# An antibody Fv against a Rhodobacterales helix-turn-helix regulator

Our target is a helix-turn-helix transcriptional regulator from Rhodobacterales.

Target sequence: MGKNEQPLTEAIADCALISERELAMRWRCTTRTLQRWRAEDYGPHFLRLGGSIRYRLSDIVEYENRHRASPVSR

Starting Fv: VH: QVQLQQSGAELVRPGASVTLSCKASGYTYDDYAIHWVKQTPVHGLEWIGTIIMIFGSAAYNQKFKGKAILTAGKSSSTAYMELRSLTSEDSAVYYCTGPEDGEYYWGQGTLVTVSA VL: DVVMTQTPLSLPVSLGDQASISCRSSQSIVGSGGDTFLHWYLQKPGQSPNLLIYKVSNRASGVPDRFSGSGSGTDFTLKISRVEAEDLGVYFCSQRNQGEITFGGGTKLEIK

Predicted starting complex, target first:
């Protein structure tokens, strides 16, 4: 992979907006889960463009970095 | 209707750890989050952290990183908070709270007293 | 960090009075979807906090219409049009932004 991968990746992320369905696929959850989280302001920043919900990849990654997994207790 | 039932009062010695629980019932879906809140007379209400039940993932107030560890028992619908290396400053009432359909529900609170 | 400042810290009233409680944020708390997650709670002695108002102005289920919330941006107000004995206690505002929660310092509503 080239040494310019980071600048190109960031440029693609700035131009490419992730759909609600694509984020649900990334996190292996439903779009209904994402809708409920937006209603409670829990989840990454999002954009409303012409009635559609879109996410910047950079906002998704920032959210993921702030939310790490904890050991599950039974 | 949502109910959050917390574990009972704890009397513990400095340097020990304690685990508090919050059992949730009445949620329509399993993707809810549980928030933990500390209450003292000096600092009022302070958010400790939030756990997402289905993922078991948690985000923390920086002040409480290293003090509190949040976990989830998904099959038991129970959120847990471990408080480590207890000092007198950890003496407080601890609440769990969370939303359902725009409403916020609170547990009854758990009193933790740290005494030599 | 968002700081929530409540005033007054203590609000003595006579029953039947109007009461007004202010909550001010150190920065705008409007979320990315345009909602403002500013909530008001009442904590009666010996009880946990109970929700009164959510998202600035919406009364929670079972809350009397003598309670009203208003405001925008950084300035928010809870009003009680006619104080009753059951309204006494400590009122808190809270905000949530990007998953982080902060609370106001509280306002004690008490009898003169």
């Amino acid at each position: 992979m080239g040494k310019n991968e980071q600048p190109l990746t960031e440029a693609i992320a700035d131009c490419a907006l992730i759909s609600e369905r694509e984020l649900a696929m990334r996190w292996r959850c439903t779009t209904r889960t994402l809708q409920r989280w937006r209603a409670e302001d829990y989840g990454p920043h999002f954009l409303r463009l012409g009635g559609s919900i879109r996410y910047r990849l950079s906002d998704i990654v920032e959210y993921e970095n702030r939310h790490r997994a904890s050991p599950v207790s039974r | 209707q949502v109910q959050l039932q917390q574990s009972g009062a704890e009397l513990v010695r400095p340097g020990a750890s304690v685990t508090l629980s919050c059992k949730a019932s009445g949620y329509t879906y399993d993707d809810y989050a549980i928030h933990w809140v500390k209450q003292t007379p000096v600092h009022g209400l302070e958010w400790i952290g939030t756990i997402i039940m289905i993922f078991g993932s948690a985000a923390y107030n920086q002040k409480f990183k290293g003090k509190a560890i949040l976990t989830a028992g998904k099959s038991s619908s129970t959120a847990y908070m471990e408080l480590r290396s207890l000092t007198s400053e950890d003496s407080a009432v601890y609440y769990c709270t969370g939303p359902e359909d725009g409403e916020y529900y609170w547990g009854q609170g758990t009193l933790v007293t740290v005494s030599a | 960090d968002v700081v929530m400042t409540q005033t007054p810290l203590s609000l003595p009233v006579s029953l039947g009075d109007q009461a007004s409680i202010s909550c001010r944020s150190s920065q705008s708390i409007v979320g990315s979807g345009g909602d403002t997650f500013l909530h008001w709670y009442l904590q009666k002695p010996g009880q946990s906090p109970n929700l009164l108002i959510y998202k600035v102005s919406n009364r929670a289920s079972g809350v009397p219409d003598r309670f009203s919330g208003s405001g925008s941006g950084t300035d928010f107000t809870l009003k009680i049009s006619r104080v009753e004995a059951e309204d006494l206690g400590v009122y808190f505002c809270s905000q949530r932004n990007q998953g982080e929660i902060t609370f106001g310092g509280g306002t004690k509503l008490e009898i003169k």

Every structure and every shift in binding here is computed, not measured.

## The light chain, from Arg38 to Phe46

We begin with L:Arg96→Lys in CDR-L3, and no effect on affinity is expected. (L: and H: mark the light and heavy chains, each numbered sequentially; target residues have no prefix.) Lysine keeps arginine's hydrogen bond to the Glu40 backbone and adds a salt bridge with that residue. Either positive side chain seems to serve, so the starting design remains the incumbent, our best so far.

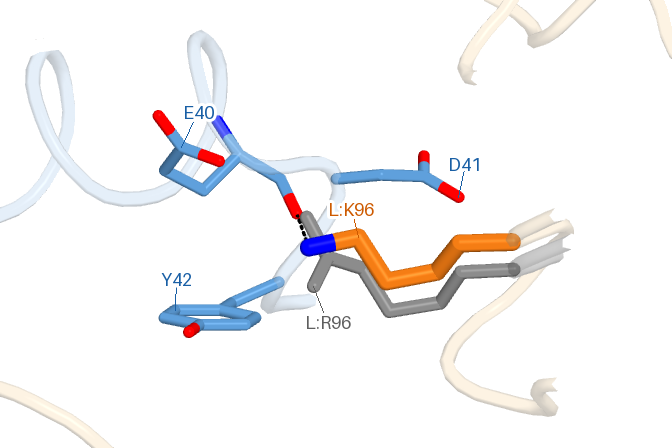
L:Arg96→Lys beside Glu40, Asp41 and Tyr42, with the old side chain gray, the new one orange and target residues blue. Each close-up shows one of several predicted models, with close polar atoms joined by dashes; the discussion ignores those that don't recur across predictions.

With L:Ser32→Gly in CDR-L1, the predicted hold on the target is unchanged. Serine rests against His45 and hydrogen-bonds to the Phe46 backbone, while glycine only grazes Phe46. Those serine contacts appear dispensable here.

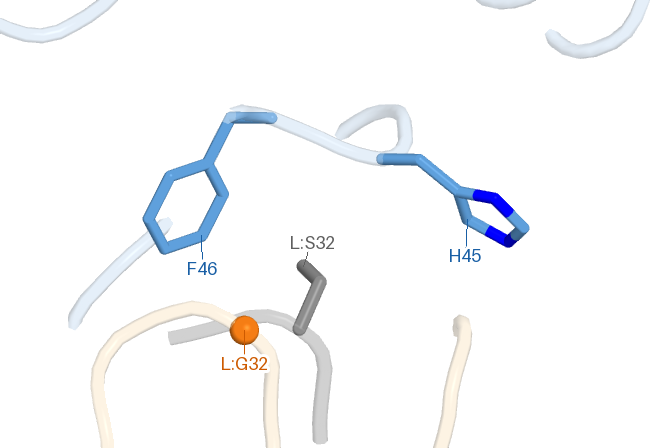
L:Ser32→Gly with His45 and Phe46.

The L:Phe37→Tyr variant, also in CDR-L1, keeps its predicted affinity. Phenylalanine lies against Ala39, Glu40 and Asp41. Tyrosine retains the Asp41 packing and hydrogen-bonds to the Arg38 backbone, apparently an even trade.

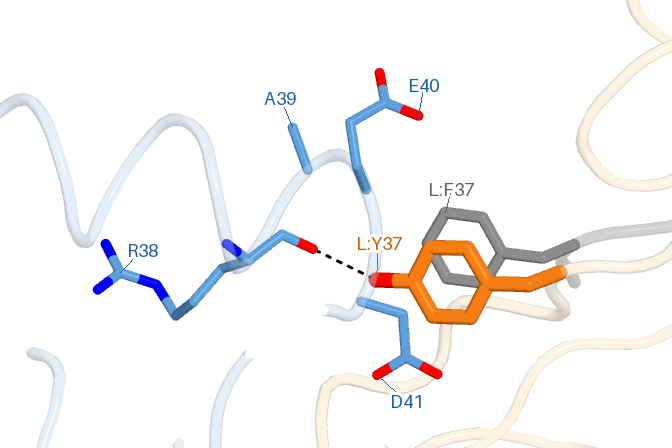
L:Phe37→Tyr with Arg38, Ala39, Glu40 and Asp41.

## Both chains around Trp37, Glu40 and Asp41

For H:Tyr104→Ile in CDR-H3, modelled binding is on a par with the incumbent. Tyrosine only brushes Glu40, and isoleucine makes no lasting contact, so there is probably little to lose. A backbone hydrogen bond between H:Ala58 and Arg68 also disappears, at no evident cost.

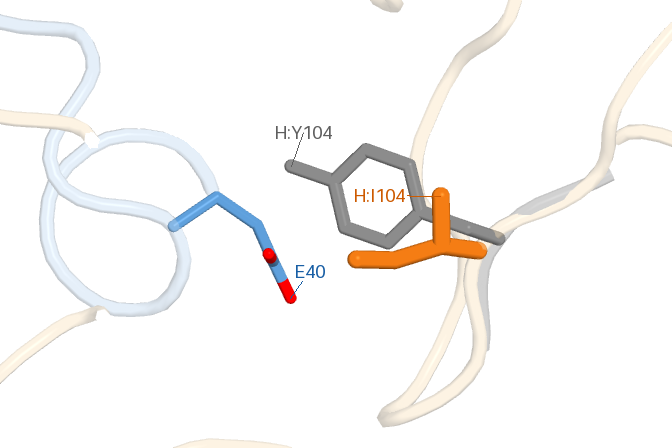
H:Tyr104→Ile with Glu40.

L:Asn97→Ala in CDR-L3 is predicted to match the incumbent. Both residues sit at the fringe of Asp41, which suggests that the amide contributes little at this stage.

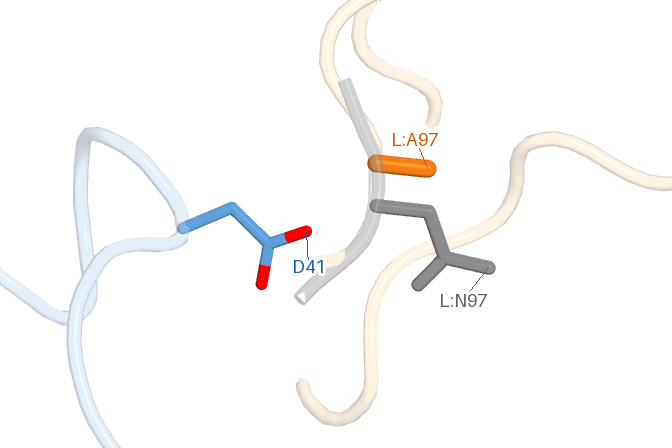
L:Asn97→Ala with Asp41.

From H:Ile52→Val in CDR-H2, we expect no effect on affinity. Isoleucine touches the rings of Trp37 and Tyr42; the shorter valine reaches only Trp37, and that seems enough here.

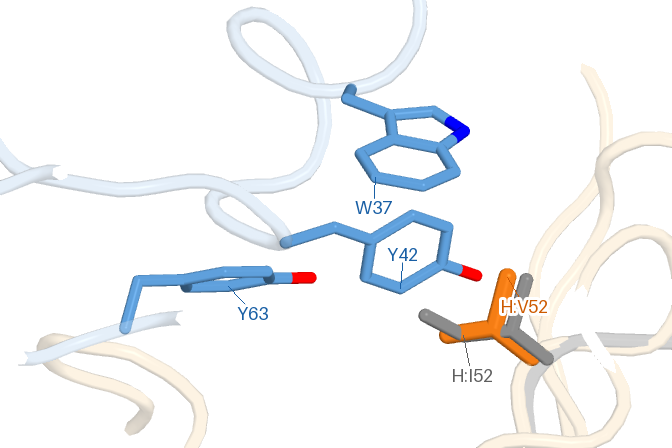
H:Ile52→Val with Trp37, Tyr42 and Tyr63.

With L:Phe37→Arg, the modelled grip is again unchanged. Arginine preserves phenylalanine's packing against Glu40 and Asp41 and hydrogen-bonds to the backbones of Arg38 and Ala39. Nearby, L:Gly99 gains a backbone bond with Asp41. The position evidently tolerates quite different large side chains. We still carry the starting sequence.

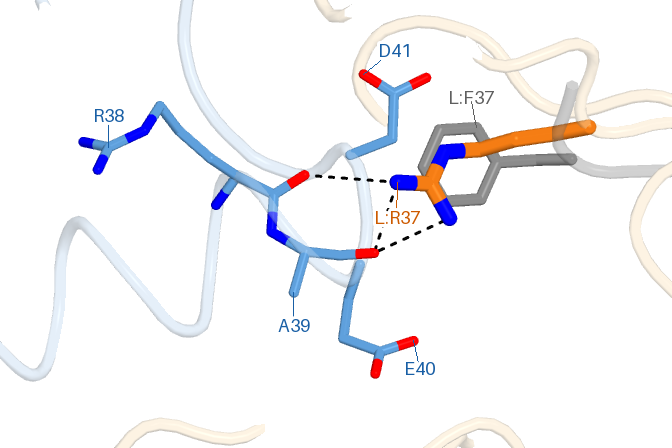
L:Phe37→Arg with Arg38, Ala39, Glu40 and Asp41.

## The heavy chain, around Tyr42 and His67

The H:Pro99→Val variant, in CDR-H3, gains predicted affinity. Valine packs against Glu40 just as proline does, but H:His35 now meets Tyr42, while the H:Ala58 bond to Arg68 goes. Removing proline's backbone constraint may let the Fv settle differently around Tyr42. This design becomes the incumbent.

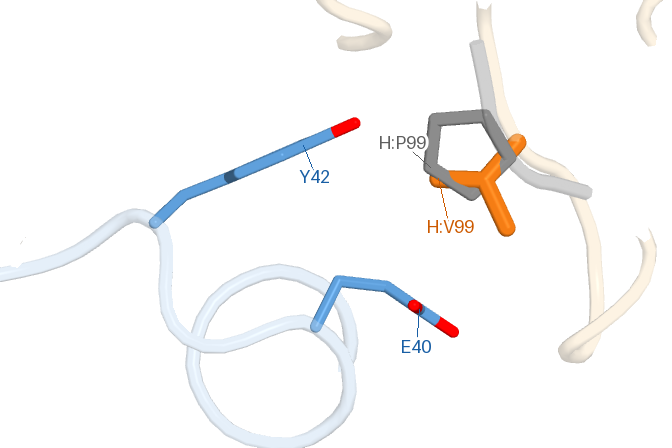
H:Pro99→Val with Glu40 and Tyr42.

On that background we examine H:Ile52→Leu, and the computed result is parity. Both isomers now contact only Trp37. H:Ile54 joins them at that ring and L:Gly99 bonds to the Asp41 backbone, without a net benefit, so isoleucine stays.

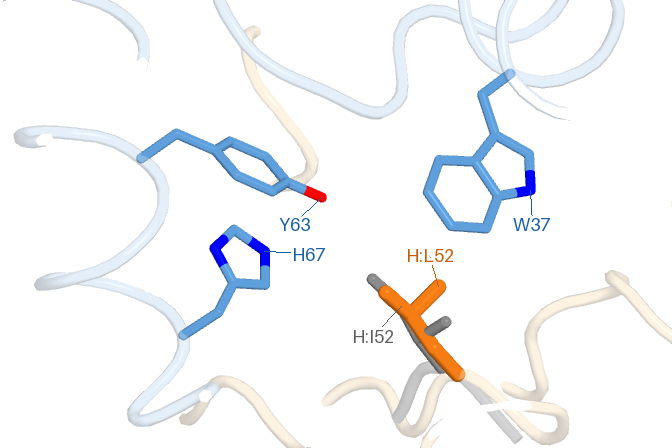
H:Ile52→Leu with Trp37, Tyr63 and His67.

H:Ser57→Tyr in CDR-H2 underperforms the incumbent in the predictions. Serine just skims His67, whereas tyrosine lies against the loop residues Arg68 and Ala69. Across the interface, L:Gly99 gains its Asp41 bond, but L:Lys55 loses a hydrogen bond to the Ala39 backbone and L:Arg96 loses its packing on Glu40. The bulky ring may shift the whole Fv unfavorably, and we keep serine.

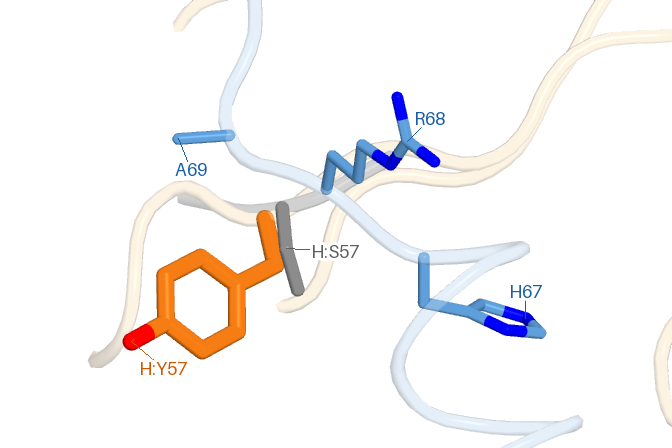
H:Ser57→Tyr with His67, Arg68 and Ala69.

The predicted effect of H:His35→Phe, in CDR-H1, is beneficial. Both rings pack against Tyr42, and the less polar phenylalanine plausibly suits that aromatic surface better. L:Gln98 and L:Gly99 gain backbone-to-backbone bonds with Asp41, and L:Gln98 now bonds to Arg66 through its side chain instead of its backbone. The same L:Lys55 and L:Arg96 contacts vanish as in the previous design, so their loss alone cannot explain that result. We carry H:Phe35 forward.

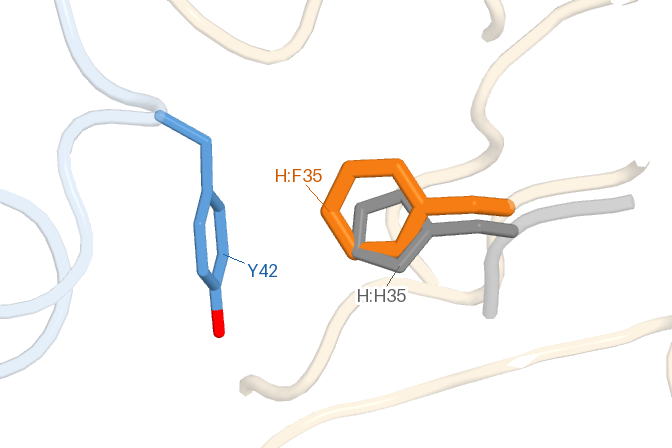
H:His35→Phe with Tyr42.

We return to H:Ile52→Leu, and this time the predicted hold is stronger. Where isoleucine touches only Trp37, leucine also reaches Tyr63 and His67, bridging two helices. H:Ile54 again meets Trp37, and L:Gln98 gives up a bond to Asp41 while gaining one to the His45 backbone. The only sequence difference from the earlier leucine design is H:Phe35, which presumably helps seat leucine among these rings. Leucine joins the incumbent.

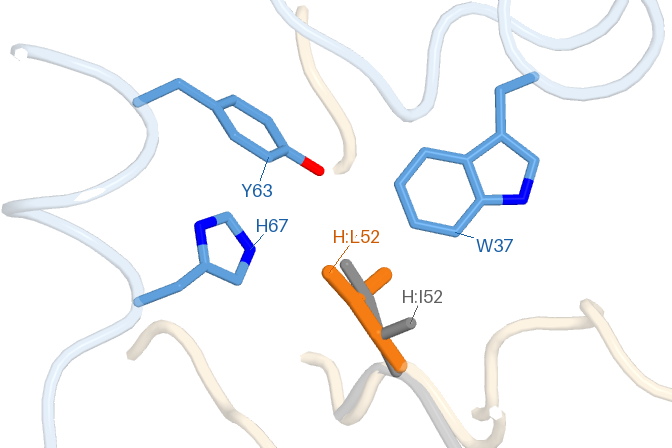
H:Ile52→Leu with Trp37, Tyr63 and His67.

## The Glu40–His45 stretch and the neighboring aromatic patch

The H:Gly102→Arg variant, in CDR-H3, retains its modelled affinity. Either residue hydrogen-bonds to Glu40 through its own backbone, and H:Tyr104 gains a bond to Glu40 too. Arginine forms no salt bridge, which may be why the charge adds nothing. Glycine stays.

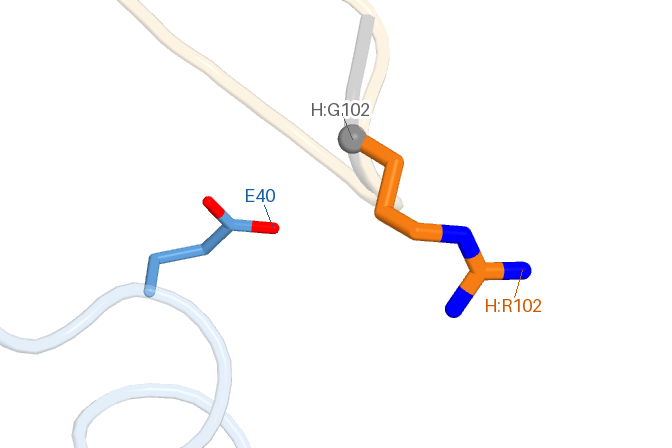
H:Gly102→Arg with Glu40.

For L:Gln98→Ser in CDR-L3, the prediction is a gain over the incumbent. Glutamine packs against Pro44 and His45 and hydrogen-bonds to His45 and Arg66. Serine gives up Pro44 and the His45 bonds but keeps the His45 packing, the Arg66 bond and the backbone pairing with Asp41. It adds a bond to the Gly43 backbone, and its own backbone makes further bonds to Asp41 and Arg66.

The shorter side chain probably lets the loops sit closer. Consistent with that, H:Leu52 now reaches Tyr42, and H:Tyr104 packs against and bonds to Glu40. We adopt serine.

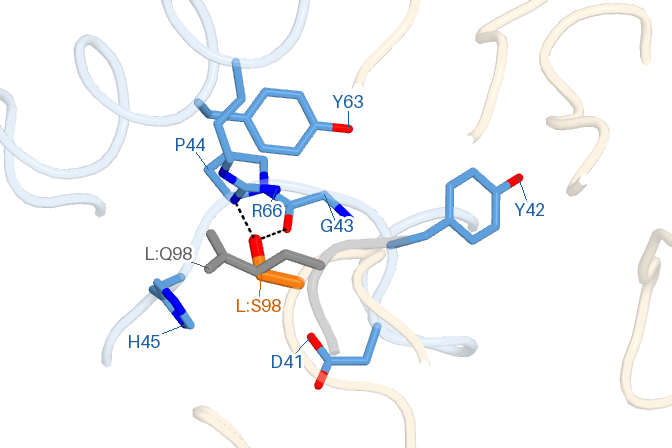
L:Gln98→Ser with Asp41, Tyr42, Gly43, Pro44, His45, Tyr63 and Arg66.

H:Leu52→Phe is predicted to fall short of the incumbent. Phenylalanine keeps Trp37, Tyr42 and His67 but loses Tyr63. Although H:Phe55 picks up Cys29 and L:Arg96 picks up Tyr42, H:Ser57 loses its packing on His67, H:Ala59 on Arg66 and H:Val99 on Glu40. The rigid ring is probably too bulky for a site that accepts valine, isoleucine and leucine, so leucine stays.

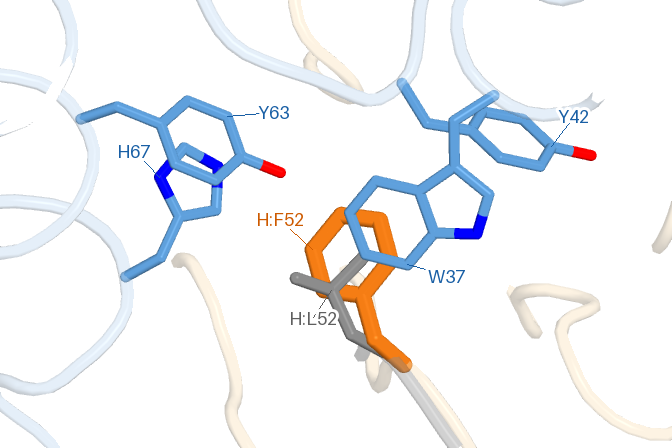
H:Leu52→Phe with Trp37, Tyr42, Tyr63 and His67.

## What this target asks of a binder

The best design combines H:Pro99→Val, H:His35→Phe, H:Ile52→Leu and L:Gln98→Ser. It is predicted to bind far better than the start, with a confidently modelled interface.

Final Fv: VH: QVQLQQSGAELVRPGASVTLSCKASGYTYDDYAIFWVKQTPVHGLEWIGTILMIFGSAAYNQKFKGKAILTAGKSSSTAYMELRSLTSEDSAVYYCTGVEDGEYYWGQGTLVTVSA VL: DVVMTQTPLSLPVSLGDQASISCRSSQSIVGSGGDTFLHWYLQKPGQSPNLLIYKVSNRASGVPDRFSGSGSGTDFTLKISRVEAEDLGVYFCSQRNSGEITFGGGTKLEIK

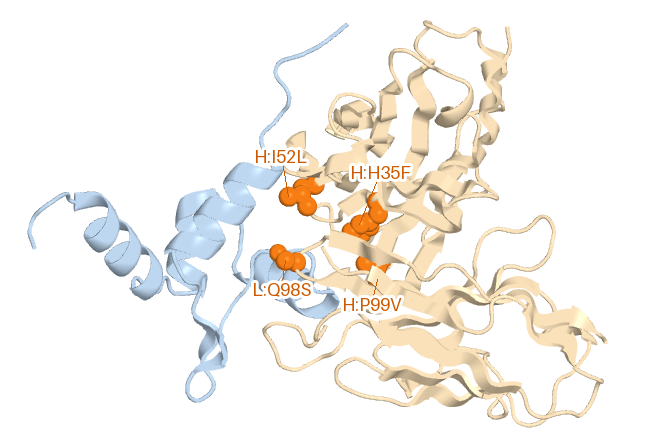
The final complex, with the target pale blue, the binder pale orange and side chains that differ from the start as orange spheres.

The predictions favor nonpolar side chains against the target's rings: phenylalanine at H:35 for Tyr42 and, together with it, leucine at H:52 for Trp37, Tyr42, Tyr63 and His67. Beside Glu40, they prefer valine to proline at H:99. At L:98 they favor a small, polar serine, within a network of hydrogen bonds to Asp41, Gly43 and Arg66.

The model also has H:Asp31 forming a salt bridge with Arg36, L:Glu100 forming one with Arg66, and H:Ile54 and H:Phe55 covering Trp37, though no design varies these positions.

What the predictions argue against is aromatic bulk at H:52 and H:57. Nor do they reward simply adding positive charge near Glu40 and Asp41. Here, a good fit appears to matter more than a larger or more highly charged side chain.